# Interface variants of a minibinder against an Immunity protein 45 domain

The binder covered a surface of strands, loops and helices on the Immunity protein 45 domain-containing protein from Hyphomicrobiales, where hydrophobic side chains lay among charged ones.

Target sequence: MPLLTELEEPQLDRGDILRLSDNYDTGPGTGPVDLLVFDPRDDTCGLGLVVASGYKAGLILQIFPRESIHADGGLSAEWLIANWRDWFIFTYHEGSPPLEKALVLRADNRTLPQEL

Starting minibinder, 93 residues: SKELKELIKEIIRAIISIVEIHKDFSTEFFPKIDPEKADKMIKELEEILEEFKKTGDFKVLEKLKEVAEKYNEGPAVFLKNHVEYLEKKVEEQ

Here is the predicted structure of the unmutated complex.
């Protein structure tokens, strides 16, 4: 899994997973939390993130504005890194989300194992 | 100071965008906002942003605080936290 900061294709596509290295307000416990990039299918905004693991799985974490859209239609990694802190309630929910160690799992490289 | 003025403008734009999004969606952090209330808040924030672009006057933070207290829900709480942070940064200059 490449780092968000080191992507060869500097955008996240619908269905990609953004893995944060630490839990900040997605439920009890410590360790990584997965965020799924989703398309809200609304032309007034860009893509969004839904929690994909842990206690708050299934909840919409955030939806980003149209300016977050990369030229190729995905969620711009540059925009996300630059704006992440402005879009989170860090004094309400403790801390800023750590993007420096965030990992990306591309949807087309991801298949659930047949034998869990 | 130039960096601080750019930060203030960026935060105002971010809050405007967050309010706009919550006209149509609830998120983990905020419930959907009544669209008429959201439009009024956005208009007030846009006016404050344009005034700040012209004046560069840090008294803009007083106006932002008034907006946060007036609306007192959802993204307005987020705005209040940002204003408190910005007030500290201004005092450090």
């Amino acid at each position: 899994m490449p780092l968000l900061t080191e992507l060869e294709e500097p955008q996240l596509d619908r269905g990609d997973i953004l893995r944060l290295s630490d839990n900040y307000d997605t439920g009890p416990g410590t360790g990584p939390v997965d965020l799924l990039v989703f398309d809200p299918r609304d032309d007034t905004c860009g893509l969004g993130l839904v929690v994909a693991s842990g206690y708050k799985a299934g909840l919409i974490l955030q939806i980003f504005p149209r300016e977050s859209i990369h030229a190729d239609g995905g969620l711009s990694a540059e925009w996300l890194i630059a704006n992440w802190r402005d879009w989170f309630i860090f004094t309400y929910h403790e801390g800023s989300p750590p993007l420096e160690k965030a990992l990306v799992l591309r949807a087309d490289n991801r298949t659930l194992p047949q034998e869990l | 100071s130039k960096e601080l003025k750019e930060l203030i403008k960026e935060i105002i734009r971010a809050i405007i965008s967050i309010v706009e999004i919550h006209k149509d969606f609830s998120t983990e952090f905020f419930p959907k906002i009544d669209p008429e209330k959201a439009d009024k808040m956005i208009k007030e924030l846009e006016e404050i942003l344009e005034e700040f672009k012209k004046t560069g006057d840090f008294k803009v933070l007083e106006k932002l605080k008034e907006v946060a207290e007036k609306y007192n829900e959802g993204p307005a709480v987020f705005l209040k936290n940002h204003v408190e942070y910005l007030e500290k940064k201004v005092e450090e200059q």

All structures and effects described here came from structure prediction, and binding was never measured. Each mutant was made by editing the incumbent, the best binder up to that point, and its edits were carried forward only if it took the incumbent's place.

## Helix 1 and its neighbors

The first mutant combined S17I, E28L and F78V. Binder S17 had rested on target P65 and W87, E28 had formed a salt bridge with target K56, and F78 had touched target F88 and I89. The set was predicted to be strongly deleterious. No reliable complex emerged, so the cause could not be assigned.

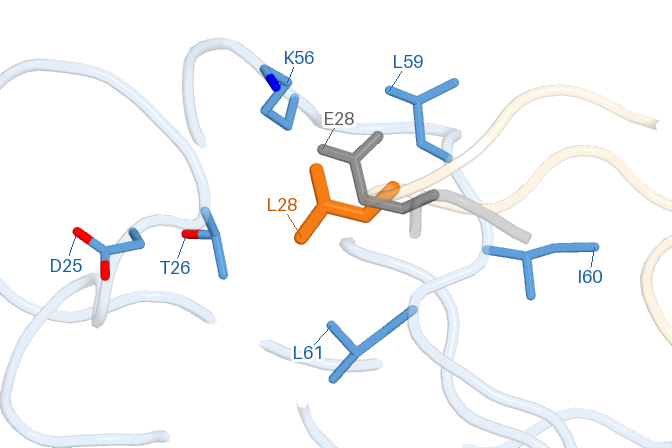
E28L near target D25, K56 and I60, with the old side chain in gray, the new one in orange and target residues in blue. In every panel, a dashed line is a polar contact in that particular model; the text follows the consensus of the predictions, so the two can differ.

E10D shortened an acid near target D86, while S17R and F78M replaced the side chains on target P65 and W87 and on F88 and I89, respectively. The predicted effect was sharply negative, and the binder could not be placed with confidence. Position 17 may have had little room, although no mutant isolated it.

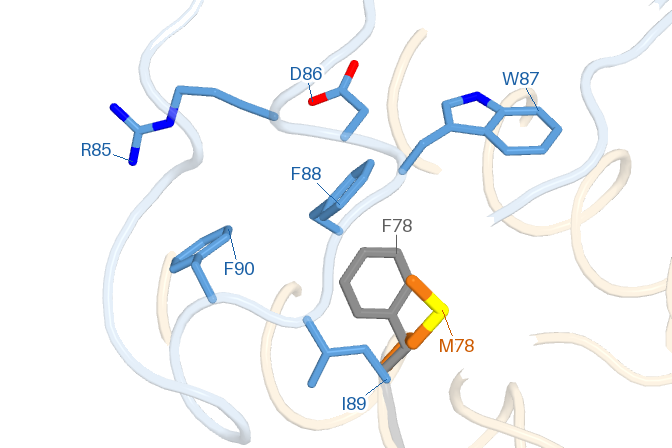
F78M, laid onto the incumbent's pose, beside target F88 and I89.

L7E changed a helix 1 leucine that had no consistent target contact. It was predicted to stabilize the complex greatly, and the mutant became the incumbent. E7 formed a salt bridge with target R85, probably adding an anchor at the edge of the site. Binder N81 also gained target Y92, while F29 lost target F88.

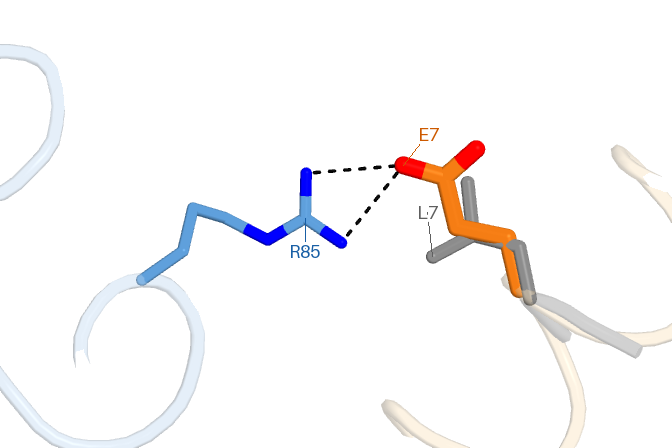
L7E beside target R85.

## Helix 4 and the patch around target W87

F25V, F78L and H82Y came together. Binder F25 had covered target P40, D42, C45 and I63, F78 had lain along target W87 to I89, and H82 had hydrogen-bonded to target Y92 and the D86 backbone. This mutant was expected to be a much weaker binder. Its pose was uncertain, and no single edit could be blamed.

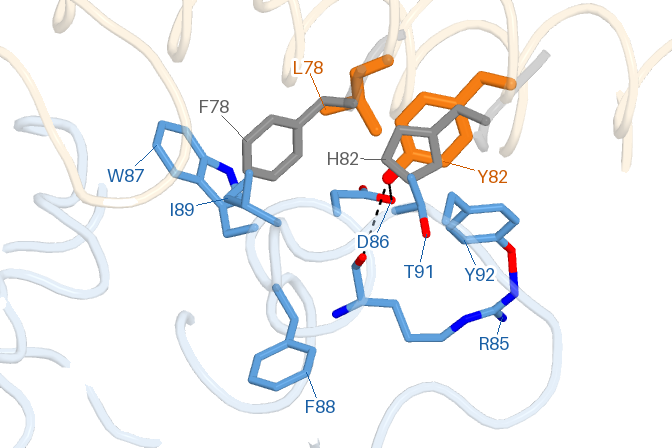
H82Y and F78L with target D86, W87, I89 and Y92.

I18M, F78L and N81K altered residues that had touched target W87, the W87 to I89 stretch and Y92, respectively. The combination was predicted to be beneficial, and all three edits entered the incumbent. M18 kept target W87, L78 kept W87 and I89, and K81 spanned I89 and Y92. These flexible side chains may have fitted the hydrophobic patch better.

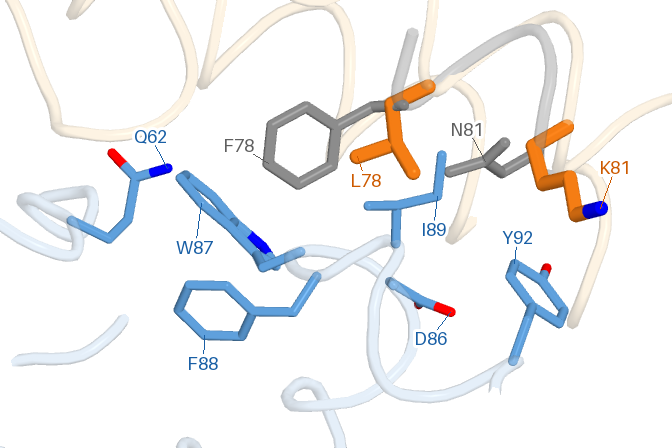
F78L and N81K with target W87, I89 and Y92.

E10D, A14I and M18R all fell in helix 1, where E10 had neared target D86 and the other two had contacted target W87. They were predicted to be very harmful. I14 touched target D86 and W87, and R18 hydrogen-bonded to the D86 backbone, but binder S17 and I21 lost target P65. Added bulk and charge may have shifted the helix.

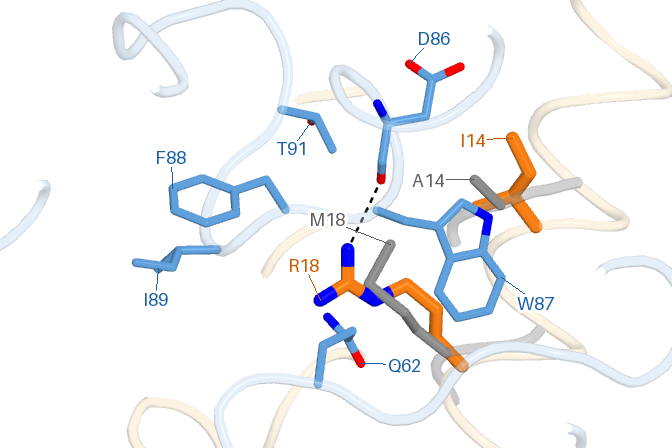
M18R and A14I around target D86 and W87.

## The binder loop and its surroundings

D24K reversed a charge near target D42, and F29V removed a ring that had contacted target Y24, L61, F88 and F90. The pair was predicted to destabilize the complex severely, leaving no dependable pose. Valine was plausibly too small for that hydrophobic cluster, though D24K may have contributed.

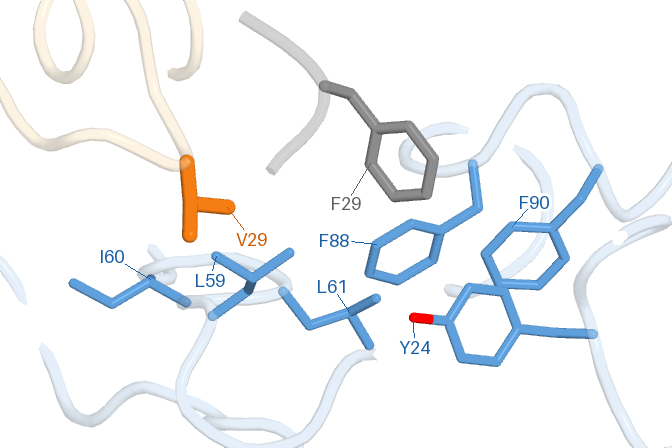
F29V, superimposed on the incumbent's pose, among target Y24, L61, F88 and F90.

F25P changed the residue on target P40, D42 and I63. With it came H82R and Y85M, whose original side chains had touched target Y92 and hydrogen-bonded to target D86 and R85, respectively. A large negative effect was predicted, and the binding mode was unresolved. Disturbing the loop and helix 4 at once may have removed too much support.

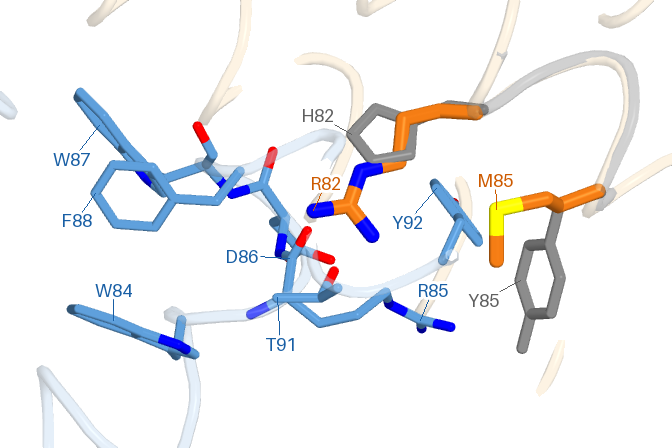
H82R and Y85M, laid onto the incumbent's pose, near target R85, D86 and Y92.

F25E alone replaced the same ring on target P40, D42 and I63. It was predicted to be highly deleterious and gave no trustworthy placement. Glutamate probably sacrificed hydrophobic packing while bringing a like charge toward target D42.

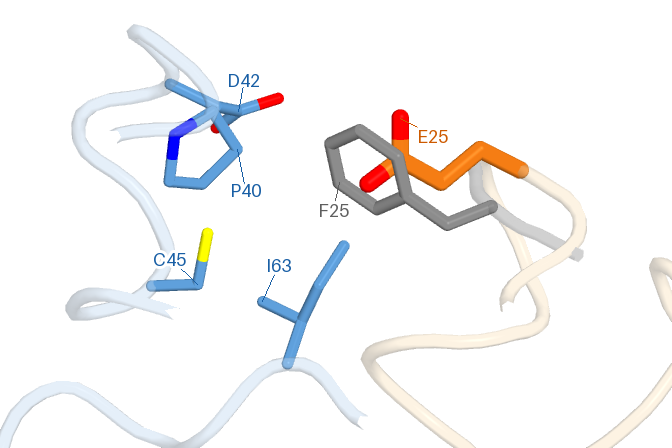
F25E, overlaid on the incumbent's pose, with target P40, D42, C45 and I63.

## Binder positions 24 and 78

D24G removed the acid near target D42, and L78V shortened the residue on target W87 and I89. The pair was predicted to be neutral, so the incumbent stayed. G24 made no lasting contact, while binder V78, F30 and K81 picked up target F90. These gains may have offset losses such as binder A14's contact with target W87.

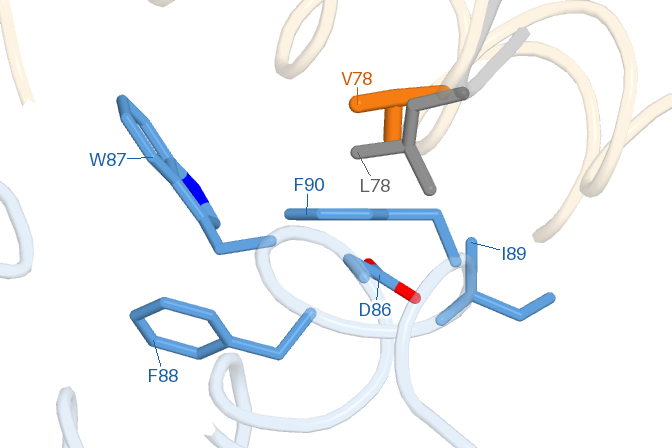
L78V with target W87, I89 and F90.

S17A, D24K and L78P involved the serine on target P65 and W87, the acid near target D42 and the leucine on target W87 and I89. A far weaker binder was expected. The pose changed, with K24 forming a salt bridge to target D42 and P78 lying against target Y55, K56 and L59. Proline may have distorted helix 4, but it was not tested alone.

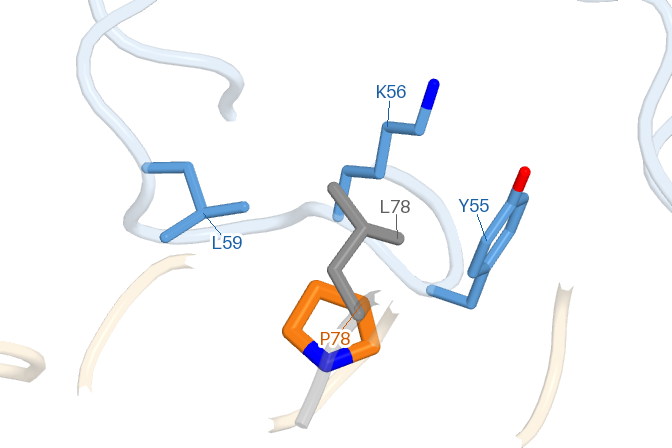
L78P near target Y55, K56 and L59, with the old binder laid onto the new pose.

L78F restored the starting residue where leucine had touched target W87 and I89. This single edit was predicted to destabilize the complex greatly. F78 retained both partners, yet binder E28 and F29 lost target Y24. In this background, the larger ring may have tilted the binder enough to loosen its loop.

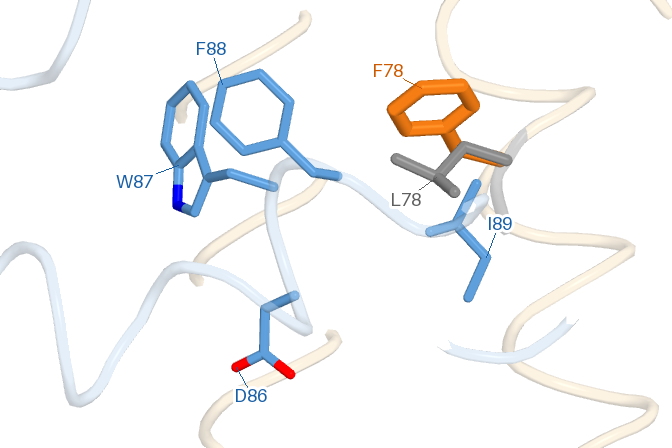
L78F beside target W87 and I89.

## Around target D86, D42 and I63

E10R and D24N replaced binder acids that had sat near target D86 and D42, respectively. The predicted effect was positive, and this mutant became the incumbent. R10 formed a salt bridge with target D86, while N24 only grazed target D42 and T44. Relief of repulsion and the new ion pair probably helped, although the edits were not separated.

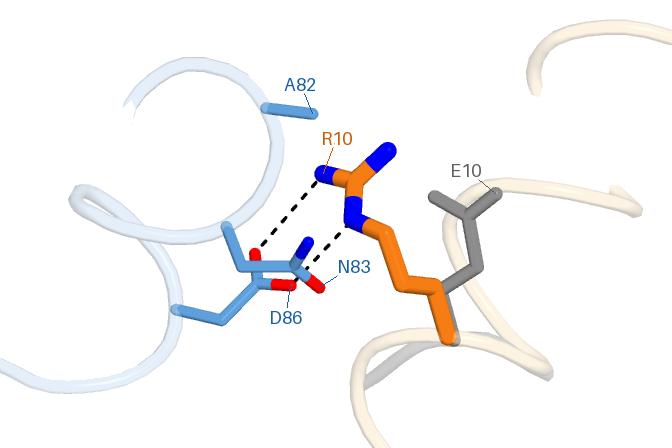
E10R with target A82, N83 and D86.

R10M, H22E and K81G followed. Binder R10 had paired with target D86, H22 had brushed target Q62, and K81 had lain across target I89 and Y92. The edits were predicted to be very harmful. M10 made only marginal contact, and E22 and G81 made none consistently. Losing both the salt bridge and the lysine's packing was a likely cause.

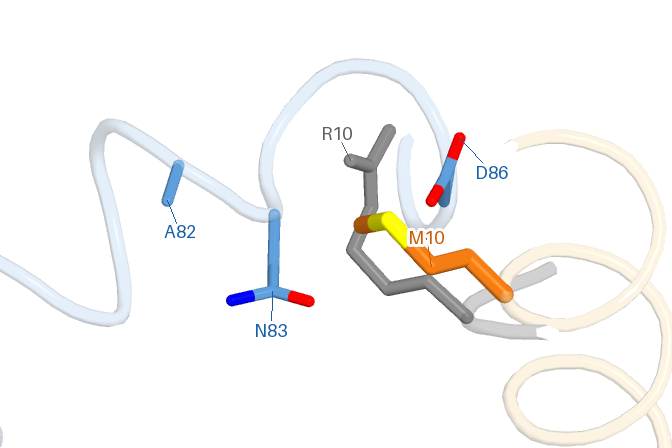
R10M with target A82, N83 and D86.

F25H exchanged the ring on target P40, D42 and I63 for an imidazole. It was predicted to be harmless, though no improvement, and was not retained. H25 still touched target I63 and hydrogen-bonded to D42. Keeping a flat ring and adding a polar bond may have compensated for the lost contact with target P40.

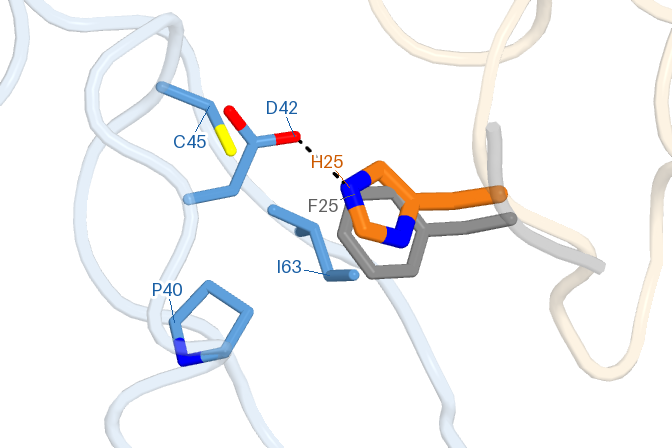
F25H among target P40, D42, C45 and I63.

I21R, H22Y and E28N were combined. Binder I21 had nestled against target I63, F64, P65 and W87, and H22 had skimmed target Q62. E28 had hydrogen-bonded to target Y24 and paired with K56. The mutant was predicted to be strongly deleterious. R21 reached only target C45 and I63, Y22 stayed peripheral, and N28 kept a backbone hydrogen bond to target I60 but lost Y24 and K56. Charge at a hydrophobic position and the missing salt bridge probably both mattered.

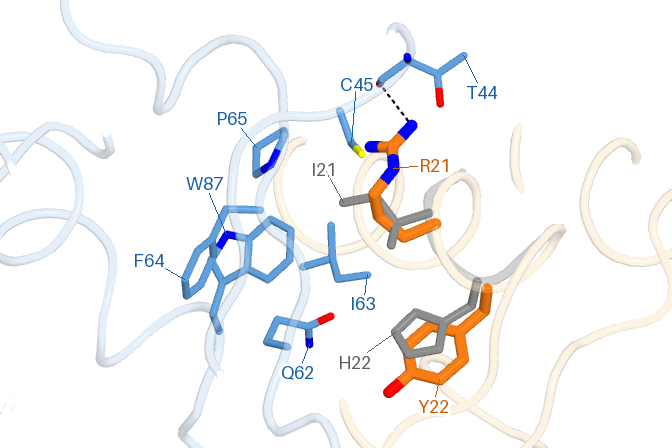
I21R and H22Y near target C45, Q62, I63 and W87.

## What the target wants from a binder

The best design carried L7E, E10R, I18M, D24N, F78L and N81K. It had a confidently modelled interface and was expected to be a much stronger binder than the start.

Final sequence: SKELKEEIKRIIRAIISMVEIHKNFSTEFFPKIDPEKADKMIKELEEILEEFKKTGDFKVLEKLKEVAEKYNEGPAVLLKKHVEYLEKKVEEQ

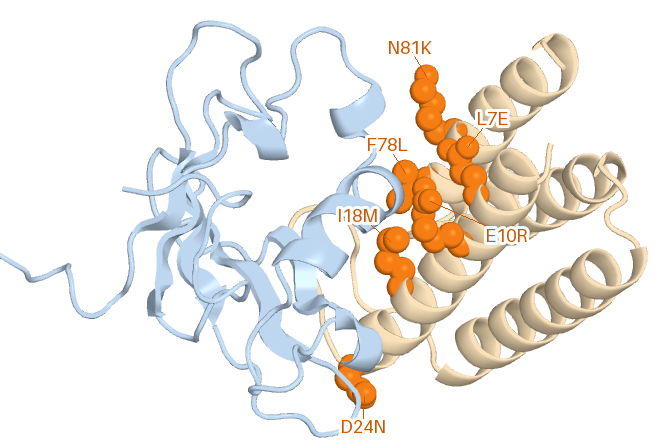
The final complex, with the target in pale blue, the binder in pale orange and side chains that differ from the start as orange spheres.

The predictions favored a hydrophobic center, with binder A14, M18, I21 and L78 around target W87, and binder F29 against target Y24, L61, F88 and F90. Position 78 suited a modest aliphatic side chain: leucine far outperformed phenylalanine, and valine was tolerated alongside D24G. Position 25 suited a ring, either phenylalanine or histidine, against target I63.

At the rim, the predictions favored an acid at binder position 7 facing target R85 and, as a pair, arginine at 10 facing target D86 with a neutral residue at 24. Binder E28 tied the loop to target Y24 and K56, while K81, H82 and Y85 gathered around target Y92.

The clearest things to avoid were glutamate at binder position 25 and phenylalanine at 78. Evidence from combined edits alone also argued against bulk at 14 or 17, arginine at 18 or 21, a small residue at 29, and proline at 25 or 78.